Interviewer: This site on the glutaredoxin-like protein from Lachancea mixes charged side chains with hydrophobic ones, across helix, strand and loop. How does a nanobody cover the greasy parts while giving the polar groups partners in place of water?

The target is: MLFIRRFHAASALANYAHVNLTLFSKANCGLCDKAKGVLSQVLAEKPYADIGVKIIDIDEPQNKEWWTKYCLDVPVLHIENTKNPGSLSKIFHKLDVDQVKHQVQDSQ

The starting nanobody is: EVQLVESGGGVVQPGGSLRLSCAASGFKIILFNMSWVRQAPGKGPEWVSSINANGDKTLYADSVKGRFTISRDNSKNTLYLQMNSLRPEDTALYYCAKEYEETGTLEYSSQGTLVTVSS

The predicted pose of the binder on its target:
Amino acid sequence: MLFIRRFHAASALANYAHVNLTLFSKANCGLCDKAKGVLSQVLAEKPYADIGVKIIDIDEPQNKEWWTKYCLDVPVLHIENTKNPGSLSKIFHKLDVDQVKHQVQDSQ
Amino acid sequence: EVQLVESGGGVVQPGGSLRLSCAASGFKIILFNMSWVRQAPGKGPEWVSSINANGDKTLYADSVKGRFTISRDNSKNTLYLQMNSLRPEDTALYYCAKEYEETGTLEYSSQGTLVTVSS
């Protein structure tokens, strides 16, 4: 078996500090736990380590608008680049490490 | 692997202060509600304090309100408990814990850090 190559270090060294992630979550949500696990893996890698993160618990009274919008869809992830207004992208229900990385990269 | 390593315990006199630290690895605490739990000799576990993922909501057991302050430093992946005006009944093994959303249960280490308050 021949290993040819493996490493595209240039894109892995990019810094995404201007990207914000907002995870919409609720109690009694196993997929929300899995989504947090996925985000933990992404944030552990150097180029993604400085990404801003916010958790919105849609069951909190002050988040009623979000409950109306996402109560049947959580977990929901918003990805937005603060240097590119209108760059909002969304991932629903189930998160994947490569999918999250791809959306972060595409937000540039 | 999720790991939580507590430190900062020790022996202090009544009225003294200690600051406990909990270093997390295997996950990013910024994503989770975190708690402190304690177990006094010969007793079952007692919830002490919690802080939500965003850090804007804190809760305390009545026995520690006004004396203990929970905080987090997400950049260091570390949870803290500032304990002031310590009393002999605060003597316990202290654990930090990660909240599991599906069941609301707490995941914590078997080690903890020992706080002893005695004259």

Designer: We can compare variants, each against the baseline, meaning the best design so far. All structures and outcomes here are computed, and none is measured. Numbering runs sequentially along each chain, without an antibody scheme.

Interviewer: Take L31I/F32Y/Y100R. Binder Leu31 lies against target Lys36, Leu39 and Ser40, Phe32 against target Lys36, and Tyr100 against target Asp33. Could these mutations boost binding?

Designer: No, they are predicted to reduce it sharply. No reliable bound arrangement emerges, and the blame can't be assigned to any one mutation.

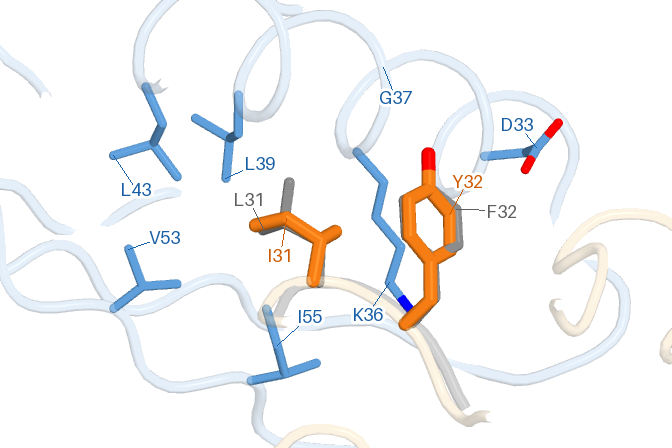
L31I/F32Y near target Lys36 and Leu39, with old side chains gray, new ones orange and target residues blue. Dashes in these pictures mark polar contacts in a single prediction; a bond that most other predictions lack is treated as absent in the text.

Interviewer: In Y100R/E101S/E102D, all three original residues contact target Asp33. Binder Glu101 also bonds to target Ser25, Asn28 and Lys36, while Glu102 touches target Gly30. Is affinity likely to rise or fall?

Designer: Likely neither; predicted affinity roughly holds, so the baseline stays. Ser101 keeps the backbone hydrogen bonds to target Asn28 and Asp33 and replaces the Lys36 salt bridge with a hydrogen bond, which may suffice. Arg100 only grazes Asp33, Asp102 packs against it, and binder Lys57 loses its salt bridge to target Glu60.

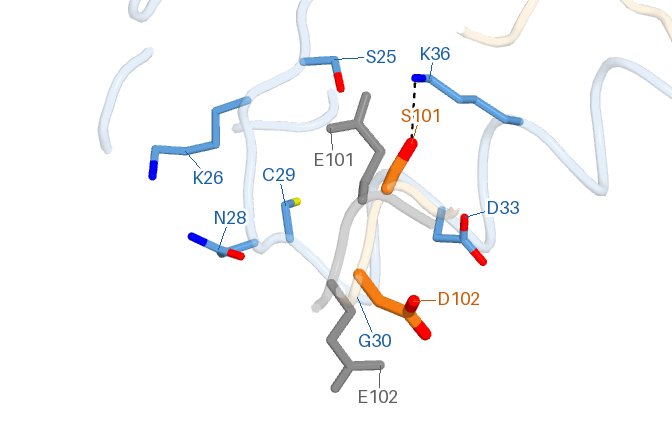
E101S/E102D near target Asn28, Asp33 and Lys36.

Interviewer: Binder Asn54 hydrogen-bonds to the backbone of target Ile55, on a strand. Does N54S weaken or strengthen the association?

Designer: It weakens it, by prediction, and the binder's placement becomes uncertain. Serine may be too short to keep that bond.

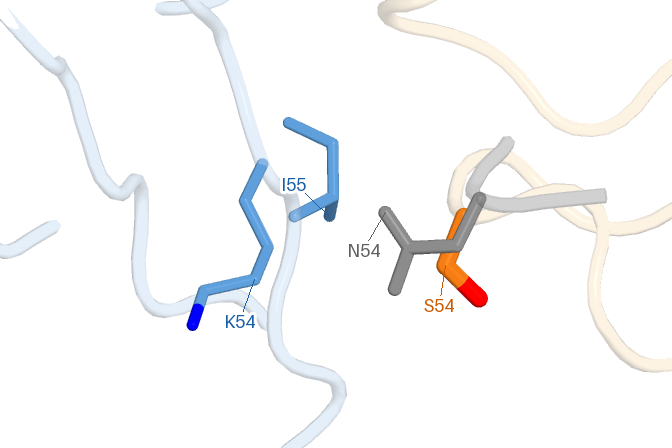
N54S beside target Lys54 and Ile55.

Interviewer: Binder Glu101 reaches target Ser25 and Lys36 with its side chain. Will E101D let the binder engage more strongly?

Designer: No, far less strongly in the prediction, with no dependable complex. The charge is unchanged, so geometry probably matters: a shorter side chain may hold its carboxylate awkwardly near target Asp33.

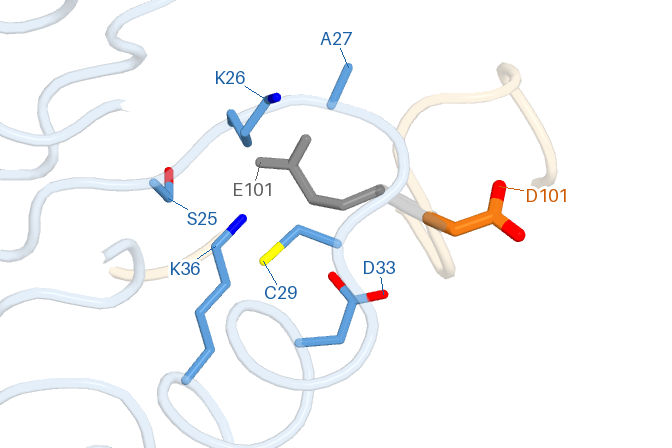
E101D near target Ser25, Asp33 and Lys36.

Interviewer: Binder Leu31 rests on the target helix at Lys36, Leu39 and Ser40. Could L31E boost binding?

Designer: No, it is predicted to reduce binding greatly, and no clear docking remains. Burying a charge beside target Leu39 would probably cost more than pairing with Lys36 could repay.

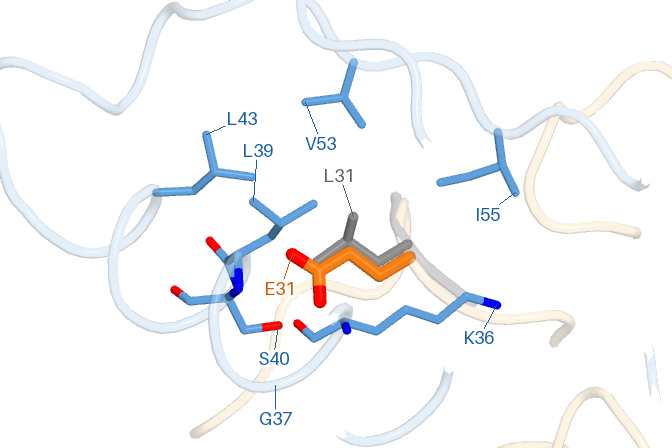
L31E overlaid on the baseline pose, near target Lys36, Leu39 and Ser40.

Interviewer: N54I replaces the binder amide that bonds to target Ile55. Is it likely to gain or lose affinity?

Designer: It is expected to lose a great deal. Its contacts can't be trusted, but isoleucine's side chain cannot hydrogen-bond, and its branching may crowd the strand.

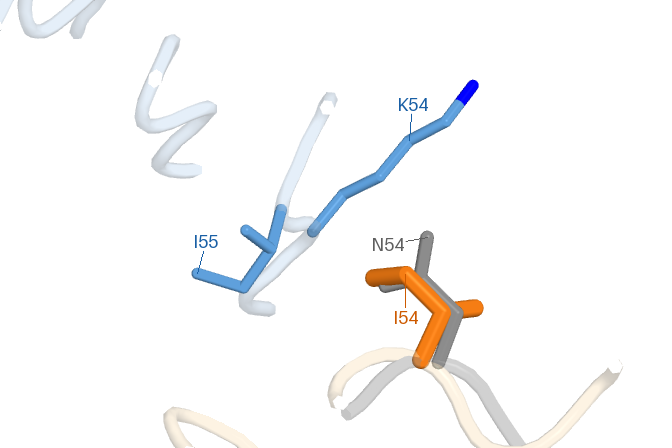
N54I overlaid on the baseline pose, beside target Lys54 and Ile55.

Interviewer: E101H changes the binder's salt-bridge partner for target Lys36. Does it weaken or strengthen the association?

Designer: It is predicted to weaken it severely, leaving the binding mode unresolved. A rigid ring may fit poorly where the binder's backbone approaches target Asn28 and Asp33.

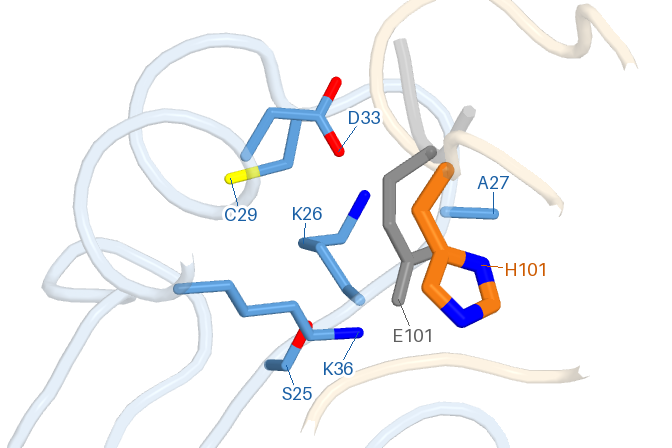
E101H overlaid on the baseline pose, near target Ser25, Asp33 and Lys36.

Interviewer: Back at binder Leu31, against target Leu39 and its helix neighbours, will L31W make the binder engage more strongly?

Designer: No, much less strongly is the expectation, with no convincing fit. Tryptophan is hydrophobic too, but probably too large for this space.

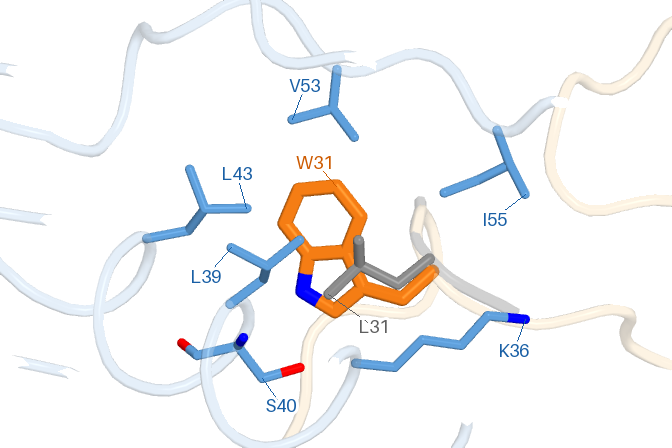
L31W overlaid on the baseline pose, near target Leu39, Leu43 and Val53.

Interviewer: Binder Ile30 touches target Val53, Asn54 bonds to target Ile55, and Glu101 pairs with target Lys36. Could I30W/N54K/E101Y boost binding?

Designer: No, computed binding falls heavily, and the binder finds no definite position. Added bulk and lost polar bonds could both contribute.

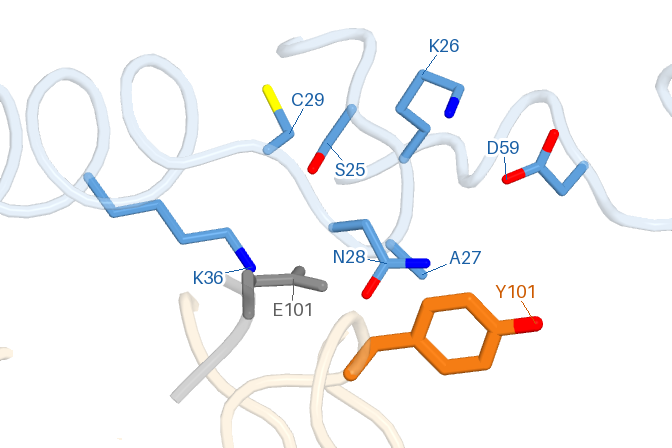
E101Y overlaid on the baseline pose, near target Ser25, Asn28 and Lys36.

Interviewer: Binder Phe32 leans on target Lys36. Is F32W likely to gain or lose affinity?

Designer: It is predicted to gain, and it becomes the baseline. Trp32 keeps the Lys36 contact and also reaches target Asp33. The broader ring probably covers more of the helix surface.

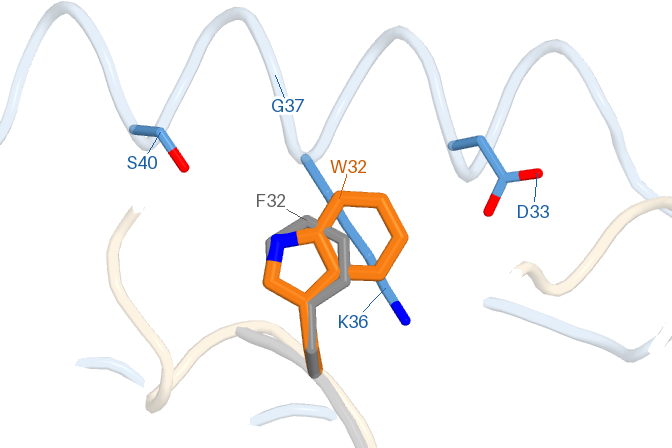
F32W near target Asp33, Lys36 and Gly37.

Interviewer: With Trp32 carried forward, I30W/N54M/E101H changes the residues touching target Val53, Ile55 and Lys36, respectively. Does it weaken or strengthen the association?

Designer: It weakens the predicted association greatly, with no credible arrangement. E101H was damaging alone and may explain this, though the other mutations could add to it.

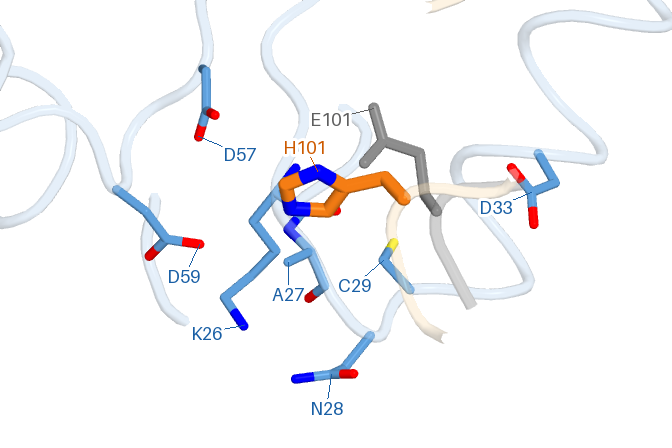
E101H overlaid on the baseline pose, near target Asn28 and Asp33.

Interviewer: Binder Ala53 sits against target Ile55. Will A53F let the binder engage more strongly?

Designer: No, far less strongly as modelled, and the contacts are uncertain. A methyl group may be all that fits so close to the strand.

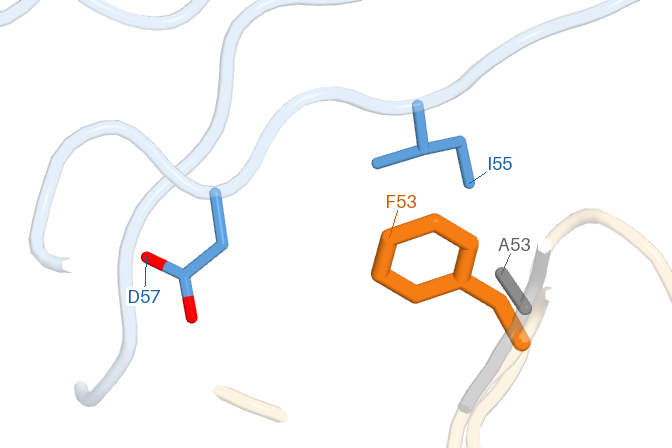
A53F beside target Ile55 and Asp57.

Interviewer: N54D puts an acid in place of the amide bonded to target Ile55's backbone. Could that boost binding?

Designer: No, predicted binding drops steeply, without a settled complex. Aspartate has nearly the same shape but cannot donate a side-chain hydrogen bond, and its charge may be unwelcome beside a backbone carbonyl.

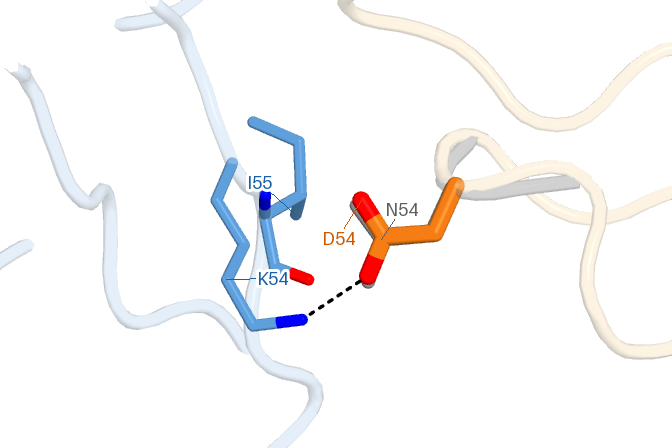
N54D beside target Lys54 and Ile55.

Interviewer: Binder Trp32 covers target Asp33 and Lys36. Is W32E likely to gain or lose affinity?

Designer: It is expected to lose a lot, and no placement is dependable. Glutamate presumably gives up the ring's packing while bringing negative charge toward Asp33.

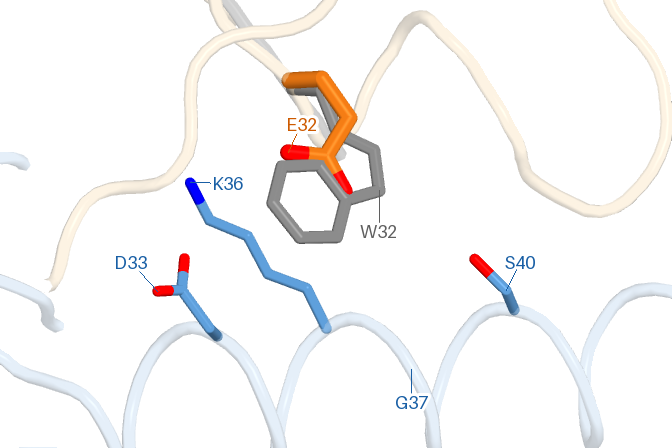
W32E near target Asp33 and Lys36.

Interviewer: Binder Lys28 contacts target Ser40, Leu43 and Ala44, Ala53 meets target Ile55, and Glu101 pairs with target Lys36. Does K28H/A53L/E101T weaken or strengthen the association?

Designer: It is expected to weaken it drastically. With three contact points changed and the interface unresolved, the cause can't be isolated.

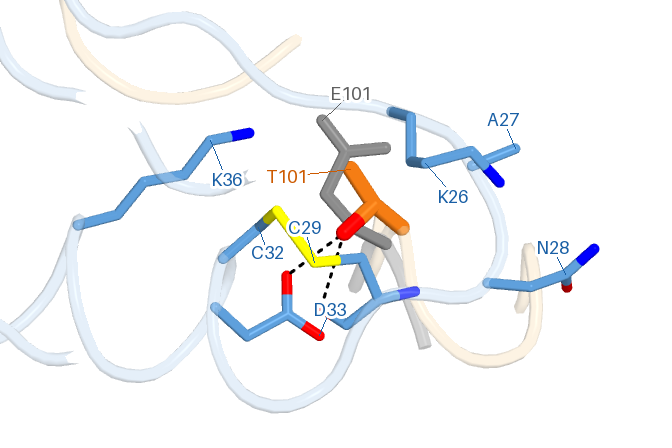
E101T near target Asn28, Asp33 and Lys36.

Interviewer: Binder Phe27 grazes target Ser40, Ile30 touches target Val53, and Glu102 lies by target Gly30 and Asp33. Will F27H/I30L/E102N let the binder engage more strongly?

Designer: No, less strongly, by prediction. His27 packs against Ser40, Leu30 keeps the Val53 contact, and Asn102 preserves its predecessor's contacts without the like charge near Asp33. Those contacts don't explain the decline.

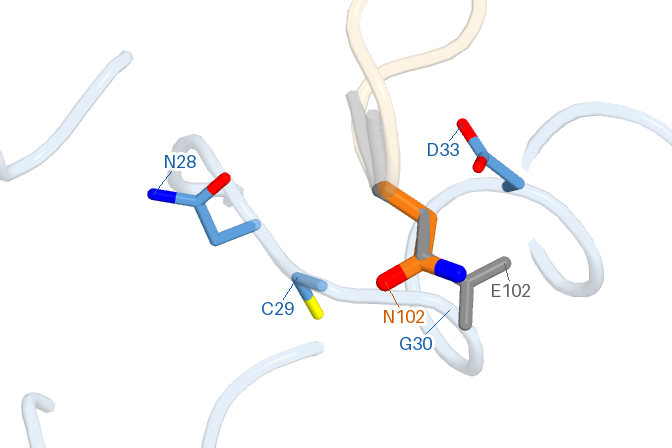
E102N near target Gly30 and Asp33.

Interviewer: Binder Asn54 bonds to target Ile55, Lys57 pairs with target Glu60, and Thr105 has no lasting target contact. Could N54S/K57R/T105A boost binding?

Designer: Yes, it is predicted to, and all three enter the baseline. Arg57 keeps the salt bridge and also packs against Glu60, Ser54 only brushes Ile55, and Ala105 makes no steady contact. Elsewhere, binder Leu31 reaches target Ile55, and binder Asp56 hydrogen-bonds to target Gln62. Since N54S alone did worse in an earlier round, arginine is a plausible contributor, but no variant isolates it.

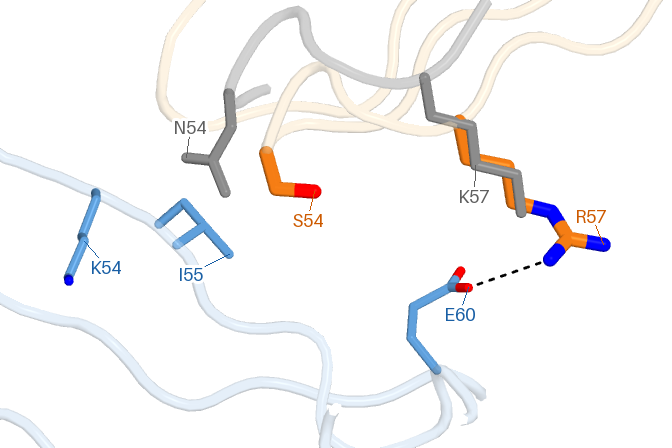
N54S/K57R near target Lys54, Ile55 and Glu60.

Interviewer: Binder Phe27 still just skims target Ser40. Is F27S likely to gain or lose affinity?

Designer: It is expected to gain a great deal, so it joins the baseline. Ser27 hydrogen-bonds to Ser40, binder Lys28 bonds to the backbone of target Ala49, and binder Trp32 trades target Asp33 for Gly37. Binder Leu31 loses its packing against target Lys36 and Ile55. A small polar residue may let the whole loop settle differently along the helix.

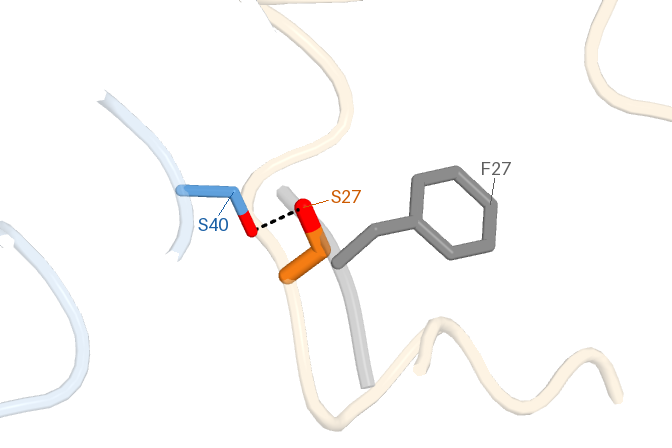
F27S beside target Ser40.

Interviewer: Which design ranks highest overall?

Designer: The one carrying F27S/F32W/N54S/K57R/T105A, which is predicted to bind far better than the start and has a confidently modelled interface.

Its sequence is: EVQLVESGGGVVQPGGSLRLSCAASGSKIILWNMSWVRQAPGKGPEWVSSINASGDRTLYADSVKGRFTISRDNSKNTLYLQMNSLRPEDTALYYCAKEYEETGALEYSSQGTLVTVSS

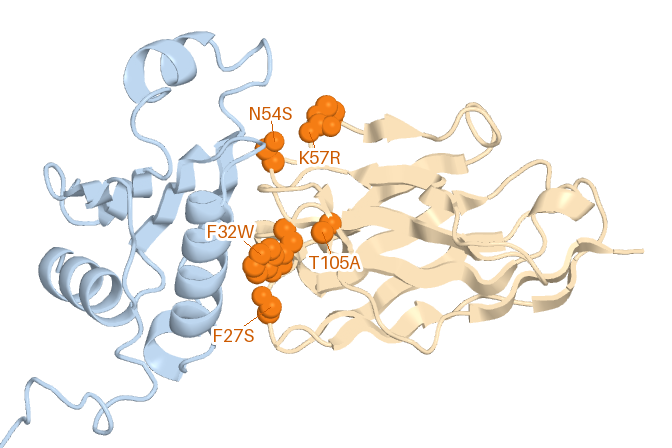
The final complex, with the target pale blue, the binder pale orange and side chains that differ from the start as orange spheres.

Interviewer: What does this target want from a binder?

Designer: Along the target helix, the predictions favor a small hydrogen-bonding residue at binder position 27, leucine at 31 and a broad aromatic ring at 32, with Lys28 reaching the backbone of target Ala49. Against the strand, the best design keeps binder Ile30 on target Val53 and a small Ala53 on target Ile55. Nearby, binder Arg57 pairs with target Glu60.

Binder position 101 supplies backbone bonds to target Asn28 and Asp33. Glutamate there adds a salt bridge to Lys36, though serine holds level in one combination. At binder position 54, asparagine beats every single replacement tried, and serine succeeds only alongside other mutations.

The predictions argue against acids at binder positions 31, 32 and 54, large rings at 31 and 53, isoleucine at 54, and aspartate or histidine at 101.